# Substitutions in an antibody against spore-associated protein A

A tryptophan in a loop was the most distinctive residue of this site on spore-associated protein A, from Actinomycetes. It was followed by a strand beginning with glycine, glutamate and lysine, and the rest of the site, mostly strands, was rich in aromatic and acidic side chains.

Target sequence: MKLMNKLGRTAASLAVVAAATTGVTVSGVGTASAGAYGCAGSEVSGSPRAFYGEGDYLNTVVAYVHTYWDGTNNCEVAVKQVFAGQSTRTAITLYTNWGEKTDSDYYSWYAGPVVVKGVGSCVWEEVDMWDDNGREIAQSFNGDKHNCG

Starting antibody Fv: VH: DVQLQESGPSLVKPSQTLSLTCSVTGDLVDRGSWSWIRKFPGNRLEYMGYVDYDGDTYYNPSLKSRISITRDTSKNQYYLDLNSVTTEDTATYYCANFYGEYWGQGTLVTVSA VL: DIVLTQSPATLSVTPGNSVSLSCRASQSVRRQLHWYQQKSHESPRLLIKFIDERESGIPSRFSGSGSGTDFTLSINSVETEDFGMYFCQQSYGDPRTFGGGTKLEIK

Predicted structure:
């Protein structure tokens, strides 16, 4: 179990989180802004990516993962779509050919940022989420490699 | 091809520090994450820890006060230091990359008075 | 620590037969379950990562399956070079842990 931080994160990106929690209007148009959620660089094409839950949440987008690229690093965040504003356990793991980074703690709005060096590697990720009773609602793994350098 | 090779003493006295070197060829230490794993008599494997490409370290809690994993990117090597060893630290020590695609050949370290 | 329990401890098989090796986790390890082979006097060798992703150079007779807490390594038509120890390993929890191993031996 990787516990990086026990404090809820309601960071300076609340305005962006609020926009993300009201819909998926950002996807597909390429209106991504530079830098958000503590990530540097520009949001990449194909971002954000929808992640689905399990059980009762099988057909529910539980998080959107945003990917940013600054010329050297991939930076990702998982922005909660369920239990947003409530402190629930939320984790994002970002994988590369060379290693992985995880941010896992009780968060109100998003998990991350997780930053990995990405030059010469694709990335892929997993989102894990729990409800307000501590029951697991998502083990959403995206094995589709993306943002390959 | 990536190759890893352990080097260091095969015999260490109790209470001393066990120091091992892993030499890496075919890849850059500063681009990957690199592990130490040991195998005790009786086929029990223990993941000791790793150093990632940023130089951050992760240690097995059972070893936390005794273990140090460091690297020297100019020599393309990384290291294990295990302090205050006892006979229970007798094992074959392996270096490996993060997902275990490449392993060293292993070095038996015996801790004995 | 997340405990991985492998069964059986020893599996005797005649070459040409197929076998399945079990690994059970004390709690969910997501997809972060990996399989290694270790032959006598050799280093471990990665066979499969993330449940079912066979490593490059590993024969297709090796396959993995399972989810959450229950995992299986399958070897179709065991060959003489397959005898040795097999370990599962999880990388979800801290620390990463290995199972106790299954010895695959000739019957």
């Amino acid at each position: 179990m990787k516990l990086m931080n026990k404090l809820g994160r309601t960071a300076a990106s609340l305005a962006v989180v609020a926009a993300a929690t009201t819909g998926v209007t950002v996807s597909g148009v390429g209106t991504a802004s530079a830098g958000a959620y503590g990530c540097a660089g520009s949001e990449v094409s194909g971002s954000p990516r929808a992640f689905y839950g399990e059980g009762d949440y099988l057909n529910t987008v539980v998080a959107y993962v945003h990917t940013y690229w600054d010329g050297t690093n991939n930076c990702e965040v998982a922005v909660k779509q369920v239990f947003a504003g409530q402190s629930t356990r939320t984790a994002i793991t970002l994988y590369t050919n060379w290693g992985e980074k995880t941010d896992s703690d009780y968060y109100s709005w998003y998990a991350g940022p997780v930053v990995v060096k990405g030059v010469g590697s694709c990335v892929w990720e997993e989102v894990d989420m729990w409800d307000d009773n501590g029951r697991e609602i998502a083990q959403s793994f995206n094995g589709d490699k993306h943002n390959c350098g | 091809d990536v190759q890893l090779q352990e080097s260091g003493p095969s015999l260490v006295k109790p209470s001393q520090t066990l120091s091992l070197t892993c030499s890496v060829t075919g890849d850059l230490v500063d681009r990957g994450s690199w592990s130490w794993i040991r195998k005790f008599p009786g086929n029990r494997l223990e993941y000791m820890g790793y150093v990632d490409y940023d130089g951050d370290t992760y240690y097995n809690p059972s070893l936390k006060s005794r273990i140090s994993i460091t690297r020297d990117t100019s020599k393309n090597q990384y290291y294990l230091d295990l302090n205050s060893v006892t006979t229970e630290d007798t094992a074959t020590y392996y270096c490996a990359n993060f997902y275990g695609e490449y392993w060293g050949q292993g070095t038996l370290v015996t801790v004995s008075a | 620590d997340i405990v991985l329990t492998q069964s059986p401890a020893t599996l005797s098989v005649t070459p040409g037969n197929s076998v399945s090796l079990s690994c059970r986790a004390s709690q969910s390890v997501r997809r972060q379950l990996h399989w290694y082979q270790q032959k006598s006097h050799e280093s471990p060798r990665l066979l499969i990562k993330f449940i079912d992703e066979r490593e490059s150079g590993i024969p297709s007779r090796f396959s993995g399956s399972g989810s959450g807490t229950d995992f299986t390594l399958s070897i179709n038509s065991v060959e003489t070079e397959d005898f040795g120890m097999y370990f599962c390993q999880q990388s979800y929890g801290d620390p990463r842990t290995f199972g106790g191993g299954t010895k695959l031996e000739i019957k």

The structures and binding effects described here, however reasonable they look, were computed rather than measured. Binder residues carry HC (heavy chain) or LC (light chain), and residues without either label belong to the target. Numbering is sequential along each chain, with no antibody scheme. Each mutant was made from and compared with the working design, the best so far.

## HC Y53L

Leucine replaced HC Y53 in CDR-H2, whose partners were unknown because the starting antibody could not be placed reliably on the target. The substitution was predicted to be harmful and was dropped. The mutant's placement was also uncertain, so no contacts explained the result.

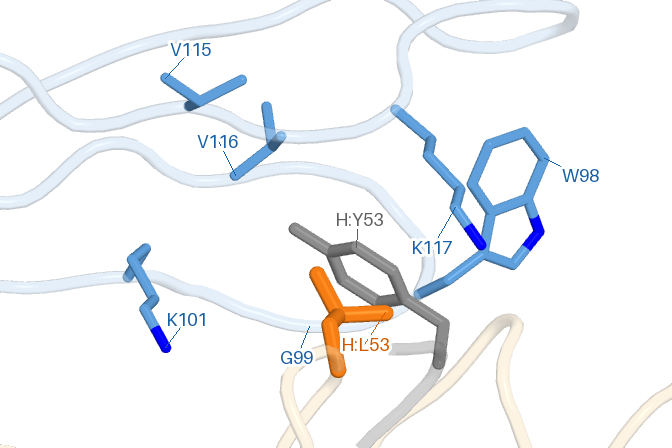
HC Y53L is shown with the old side chain in gray, the new one in orange, and target residues including V116 and K117 in blue. Only one of the repeated predictions is pictured each time, with dashes for its possible hydrogen bonds; the text counts only contacts that most of the models share.

## HC D52W

The neighboring HC D52, also without assignable partners, became tryptophan. This mutant outperformed the start in silico and became the working design. A defined complex emerged, with the indole lying against G99, E100, K101 and V116. A broad ring probably suited the open surface at G99, and removing a negative charge near E100 may also have helped.

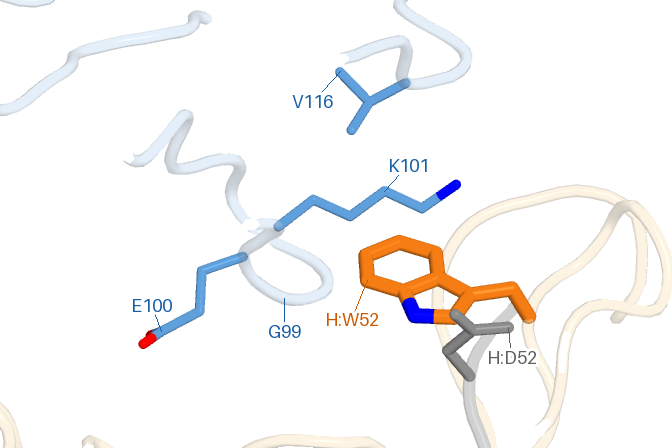
HC D52W is shown with target G99, E100, K101 and V116.

## LC Q32R/E55D

LC Q32, in CDR-L1, had hydrogen-bonded to Y95 and E100, while LC E55, in CDR-L2, had no lasting partner. Changing them to arginine and aspartate was predicted to be helpful, and both were carried forward.

LC R32 formed salt bridges with E100 and E126 and hydrogen bonds to T93 and Y95, whereas LC D55 remained unengaged. HC S33 gained a backbone-to-backbone hydrogen bond with W98, and HC Y53 lost its packing against V116. A cation between acids was the likelier source of the gain, although neither substitution was tested alone.

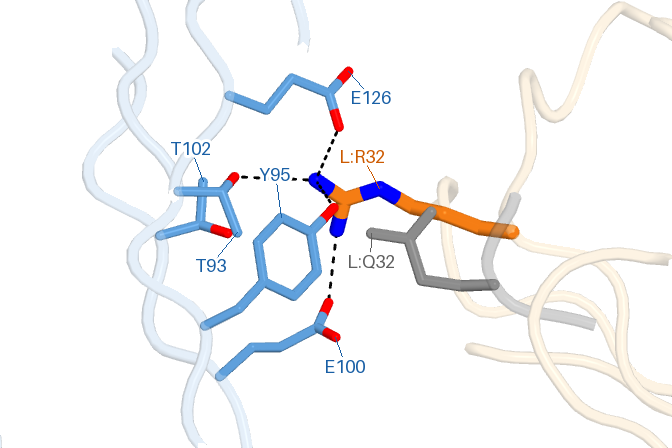
LC Q32R is shown among target T93, Y95, E100 and E126.

## HC D56Y / LC R30Y

Tyrosines replaced two charged residues. HC D56, in CDR-H2, had paired with K101, and LC R30, in CDR-L1, had bridged to D128 and E136 while packing against and hydrogen-bonding to Q139. The modelled interaction got weaker, and neither substitution was kept.

HC Y56 only grazed T102, while LC Y30 hydrogen-bonded to E136 and rested against it and Q139. Either the lost salt bridges or the bulky rings could have been responsible.

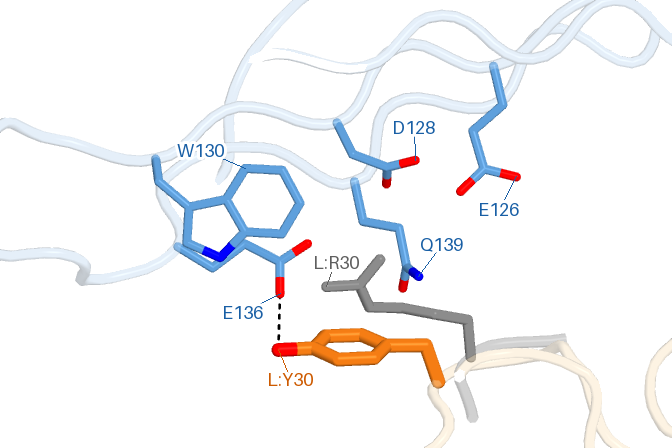
LC R30Y is shown with target D128, E136 and Q139.

## HC S33A/Y99K

Alanine replaced HC S33 of CDR-H1, whose backbone had bonded to that of W98. Lysine replaced HC Y99 of CDR-H3, which had covered G99 and hydrogen-bonded to E100. The pair was predicted to be severely damaging and was discarded.

No dependable binding geometry remained. Since alanine can still make backbone hydrogen bonds, loss of the aromatic ring was the more plausible cause, though the two effects were not separated.

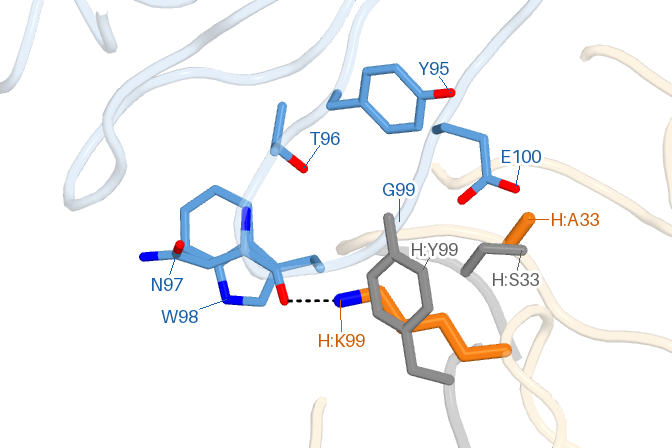
HC S33A/Y99K is shown beside the target stretch from Y95 to E100.

## HC R31K

HC R31, in CDR-H1, had leaned against W98 and was exchanged for lysine. The substitution was predicted to be harmless but offered no gain, so arginine stayed. Lysine met W98 in the same way, suggesting that either long, basic side chain could serve there.

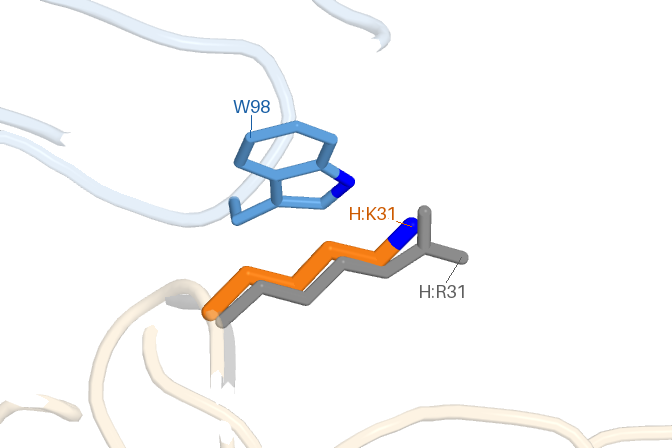
HC R31K is shown next to target W98.

## HC Y99Q / LC R30H

Glutamine replaced HC Y99, the partner of G99 and E100, and histidine replaced LC R30, the partner of D128, E136 and Q139. The mutant underperformed by a wide margin in silico and was set aside. Its position on the target was unresolved. Removing the HC Y99 ring was again a suspect, but the histidine may have contributed.

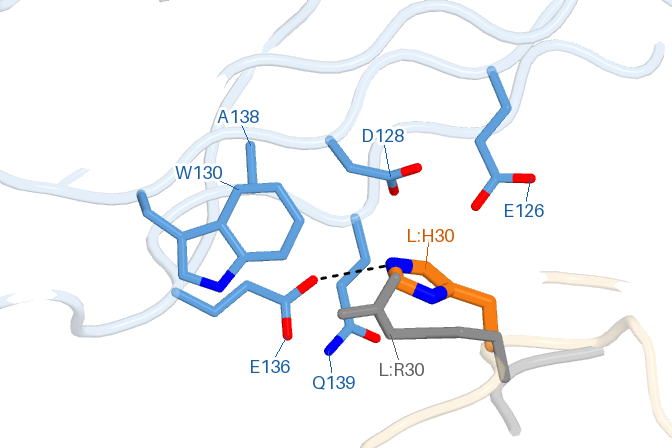
LC R30H is shown with target D128, W130, E136 and Q139.

## HC D56Q

HC D56, which had formed a salt bridge with K101, became a neutral glutamine. The modelled interaction was about as strong as before, and the working design stood. Glutamine only brushed K101, while LC R31 picked up a contact with F141. The salt bridge therefore seemed dispensable, perhaps because exposed ion pairs often contribute little.

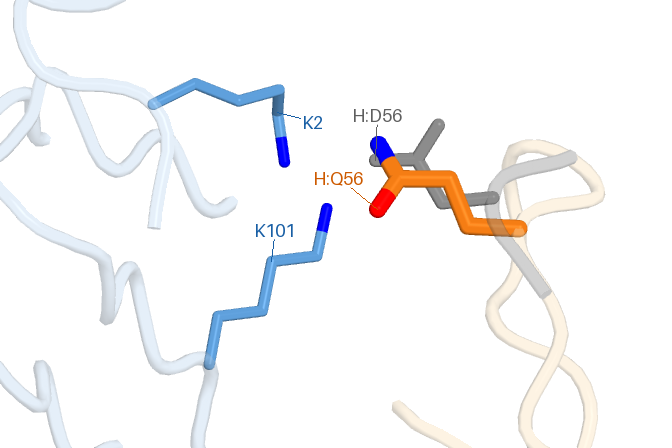
HC D56Q is shown with target K2 and K101.

## HC W52N / LC R96P

Asparagine replaced HC W52, which had spanned G99, E100, K101 and V116. Proline replaced LC R96 of CDR-L3, which had lightly touched E100. Together they were predicted to be very harmful, and neither was retained.

HC N52 scarcely reached E100, and LC P96 made no stable contact. HC Y99 switched its hydrogen bond from E100 to the G99 backbone, HC Y53 met V116, and LC R31 met F141. Losing the indole probably mattered, consistent with the poorer showing of aspartate there, although proline could also have distorted its loop.

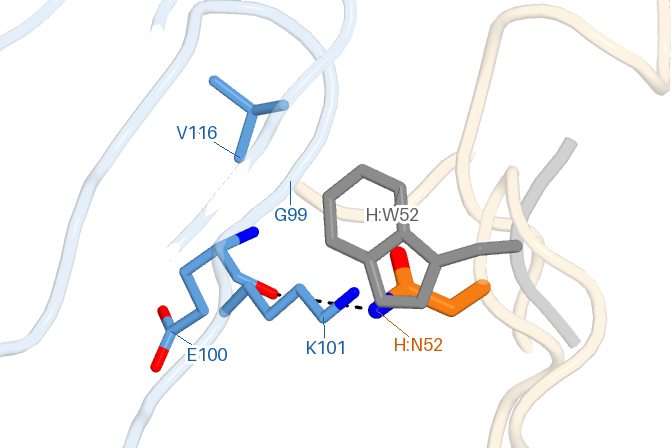
HC W52N is shown against target G99, E100, K101 and V116.

## HC Y53F

HC Y53 had packed against K117 and hydrogen-bonded to its backbone, and phenylalanine removed only the hydroxyl. This mutant underperformed in silico, so tyrosine remained.

The ring lay against V116 and K117 without the hydrogen bond. HC D56 gained packing against K101, but the backbone bond between HC S33 and W98 disappeared. The hydroxyl, which leucine had also lacked, may have helped align the heavy chain.

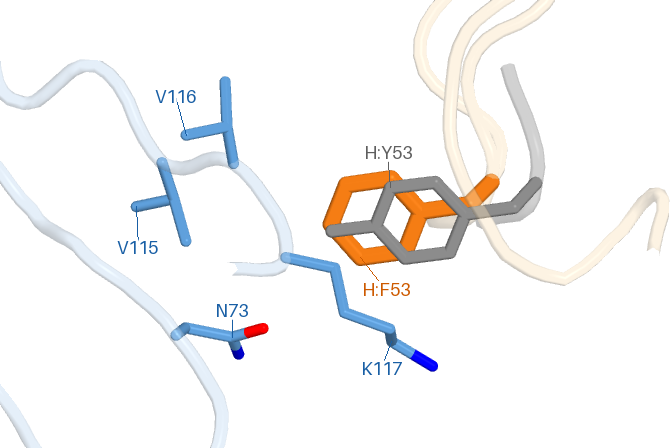
HC Y53F is shown near target V115, V116 and K117.

## HC F98I

In CDR-H3, HC F98 had rested on G99 and E100. With isoleucine in its place, the modelled interaction got much weaker, and the mutant was rejected.

Isoleucine made only glancing contact with W98 and G99. A new hydrogen bond from HC Y53 to the V115 backbone and packing of LC R31 against F141 did not compensate. A branched side chain probably could not cover the strand as a flat ring did.

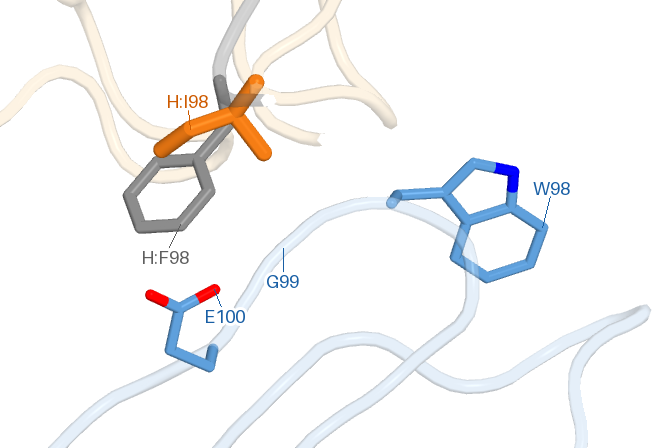
HC F98I is shown with target W98, G99 and E100.

## HC Y99N / LC S91N

Asparagines replaced HC Y99, which had contacted G99 and E100, and LC S91 of CDR-L3, which had no persistent partner. The combination was predicted to be highly damaging and was abandoned. The complex could no longer be modelled with confidence. Every mutant lacking HC Y99 shared this fate, which implicated the tyrosine, although each carried a second substitution.

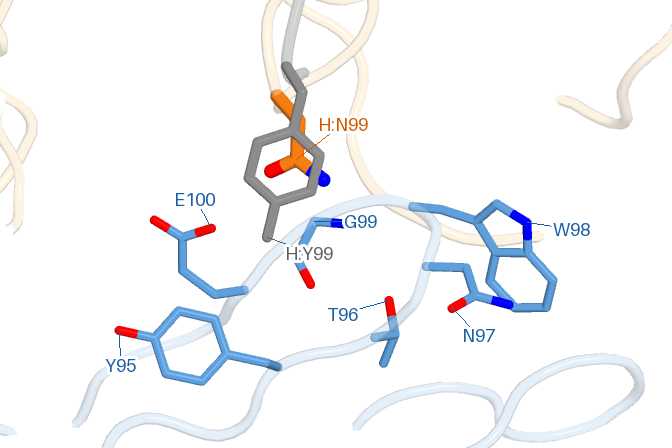
HC Y99N is shown alongside target residues Y95 through E100.

## LC R30G

Glycine removed the side chain of LC R30, which had formed salt bridges with D128 and E136 and contacted Q139. The substitution was predicted to be strongly advantageous and entered the working design.

LC G30 hydrogen-bonded to Q139 through its backbone. Meanwhile, HC Y99 gave up its bond to E100, bonded to the backbones of T96 and G99, and packed against N97. A small, flexible residue may have let both chains settle into a better fit, a freedom that arginine, tyrosine and histidine would not have offered.

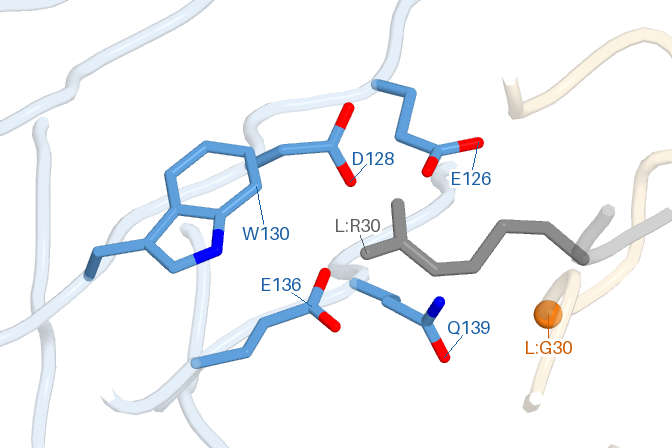
LC R30G is shown with target D128, E136 and Q139.

## LC R31Y/D52S

Tyrosine replaced LC R31 of CDR-L1, which now lay against F141, and serine replaced LC D52 of CDR-L2, which had no regular contact. The pair was predicted to be tolerated, without benefit, and was not adopted.

Tyrosine kept the F141 contact, and serine found no partner. LC E53 gained a salt bridge with K145, while LC G30 lost its bond to Q139, so these changes may have cancelled out.

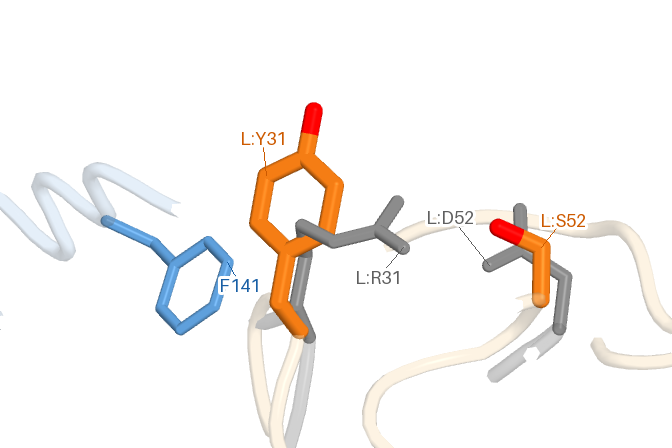
LC R31Y/D52S is shown with target F141.

## LC Y92D

LC Y92, in CDR-L3, had hydrogen-bonded to E136 and packed against Q139. Its aspartate mutant greatly underperformed in silico, and tyrosine was kept.

Aspartate held no lasting contact, and the backbone of LC S28 lost its bond to Q139. HC Y99 reverted to bonding with E100 instead of the T96 and G99 backbones. A short acid probably could not reach the tyrosine's partners and may have been repelled by the target's acidic patch.

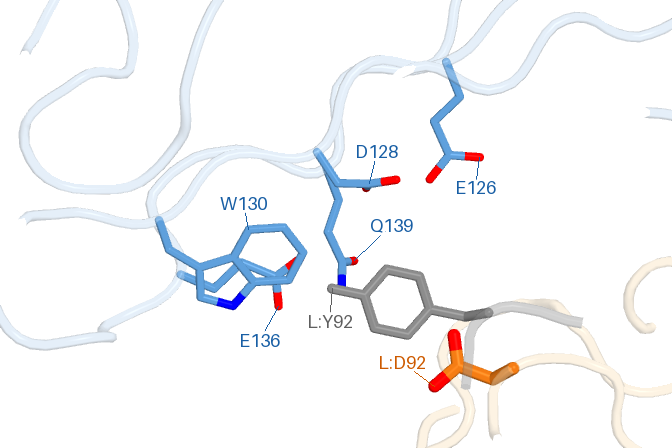
LC Y92D is shown among target E126, D128, E136 and Q139.

## LC F50W

LC F50, in CDR-L2, had nestled among Y95, W124 and F141. Enlarging it to tryptophan was predicted to be harmful, so phenylalanine stayed. The indole kept Y95 and F141 but lost W124, suggesting that this aromatic cluster better accommodated the smaller ring.

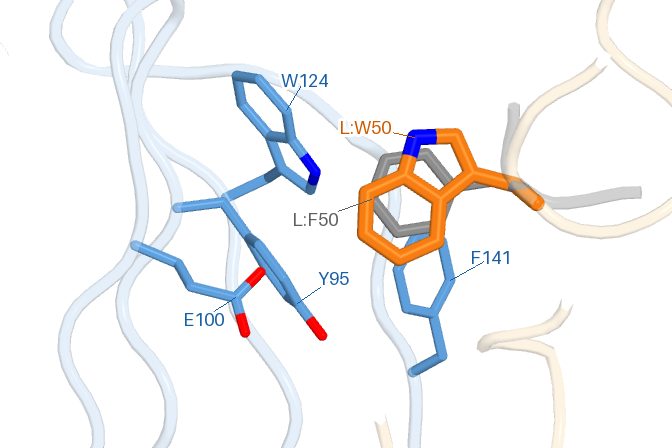
LC F50W is shown with target Y95, W124 and F141.

## The final design

The best design carried HC D52W and LC R30G/Q32R/E55D. It far outperformed the start in silico, and its interface was predicted with confidence.

Final sequence: VH: DVQLQESGPSLVKPSQTLSLTCSVTGDLVDRGSWSWIRKFPGNRLEYMGYVWYDGDTYYNPSLKSRISITRDTSKNQYYLDLNSVTTEDTATYYCANFYGEYWGQGTLVTVSA VL: DIVLTQSPATLSVTPGNSVSLSCRASQSVGRRLHWYQQKSHESPRLLIKFIDERDSGIPSRFSGSGSGTDFTLSINSVETEDFGMYFCQQSYGDPRTFGGGTKLEIK

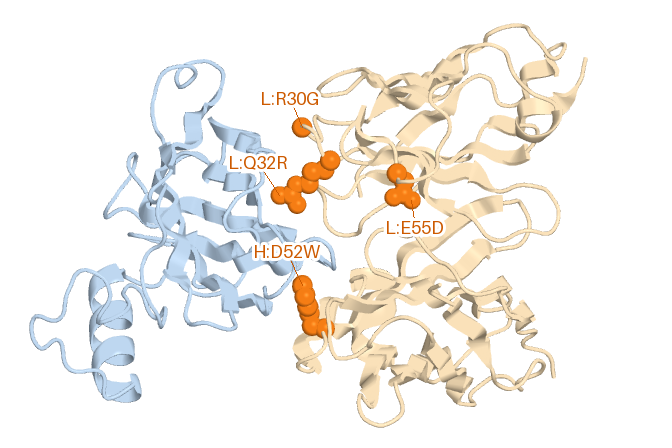
The whole final complex is shown with the target in pale blue, the binder in pale orange, and side chains that differ from the start as orange spheres.

## What the target wanted from a binder

The predictions favored aromatic cover over the target stretch from W98 to K101: tryptophan at HC 52, phenylalanine at HC 98 and, on evidence from paired substitutions only, tyrosine at HC 99. They also favored tyrosine at HC 53, whose hydroxyl could reach the K117 backbone.

On the light chain, they favored glycine at LC 30, phenylalanine at LC 50 for the aromatic cluster, and tyrosine at LC 92 beside E136 and Q139. Arginine at LC 32, which finally bridged to E100, E126 and D128, appeared to supply the useful positive charge. HC 31, HC 56, LC 31 and LC 52 each tolerated an alternative.

The predictions argued against replacing the central rings with smaller or polar side chains, enlarging LC 50, or placing an acid at LC 92. They also gave no reason to preserve every salt bridge, since the one at HC 56 was expendable and giving up those at LC 30 for glycine brought a large predicted gain.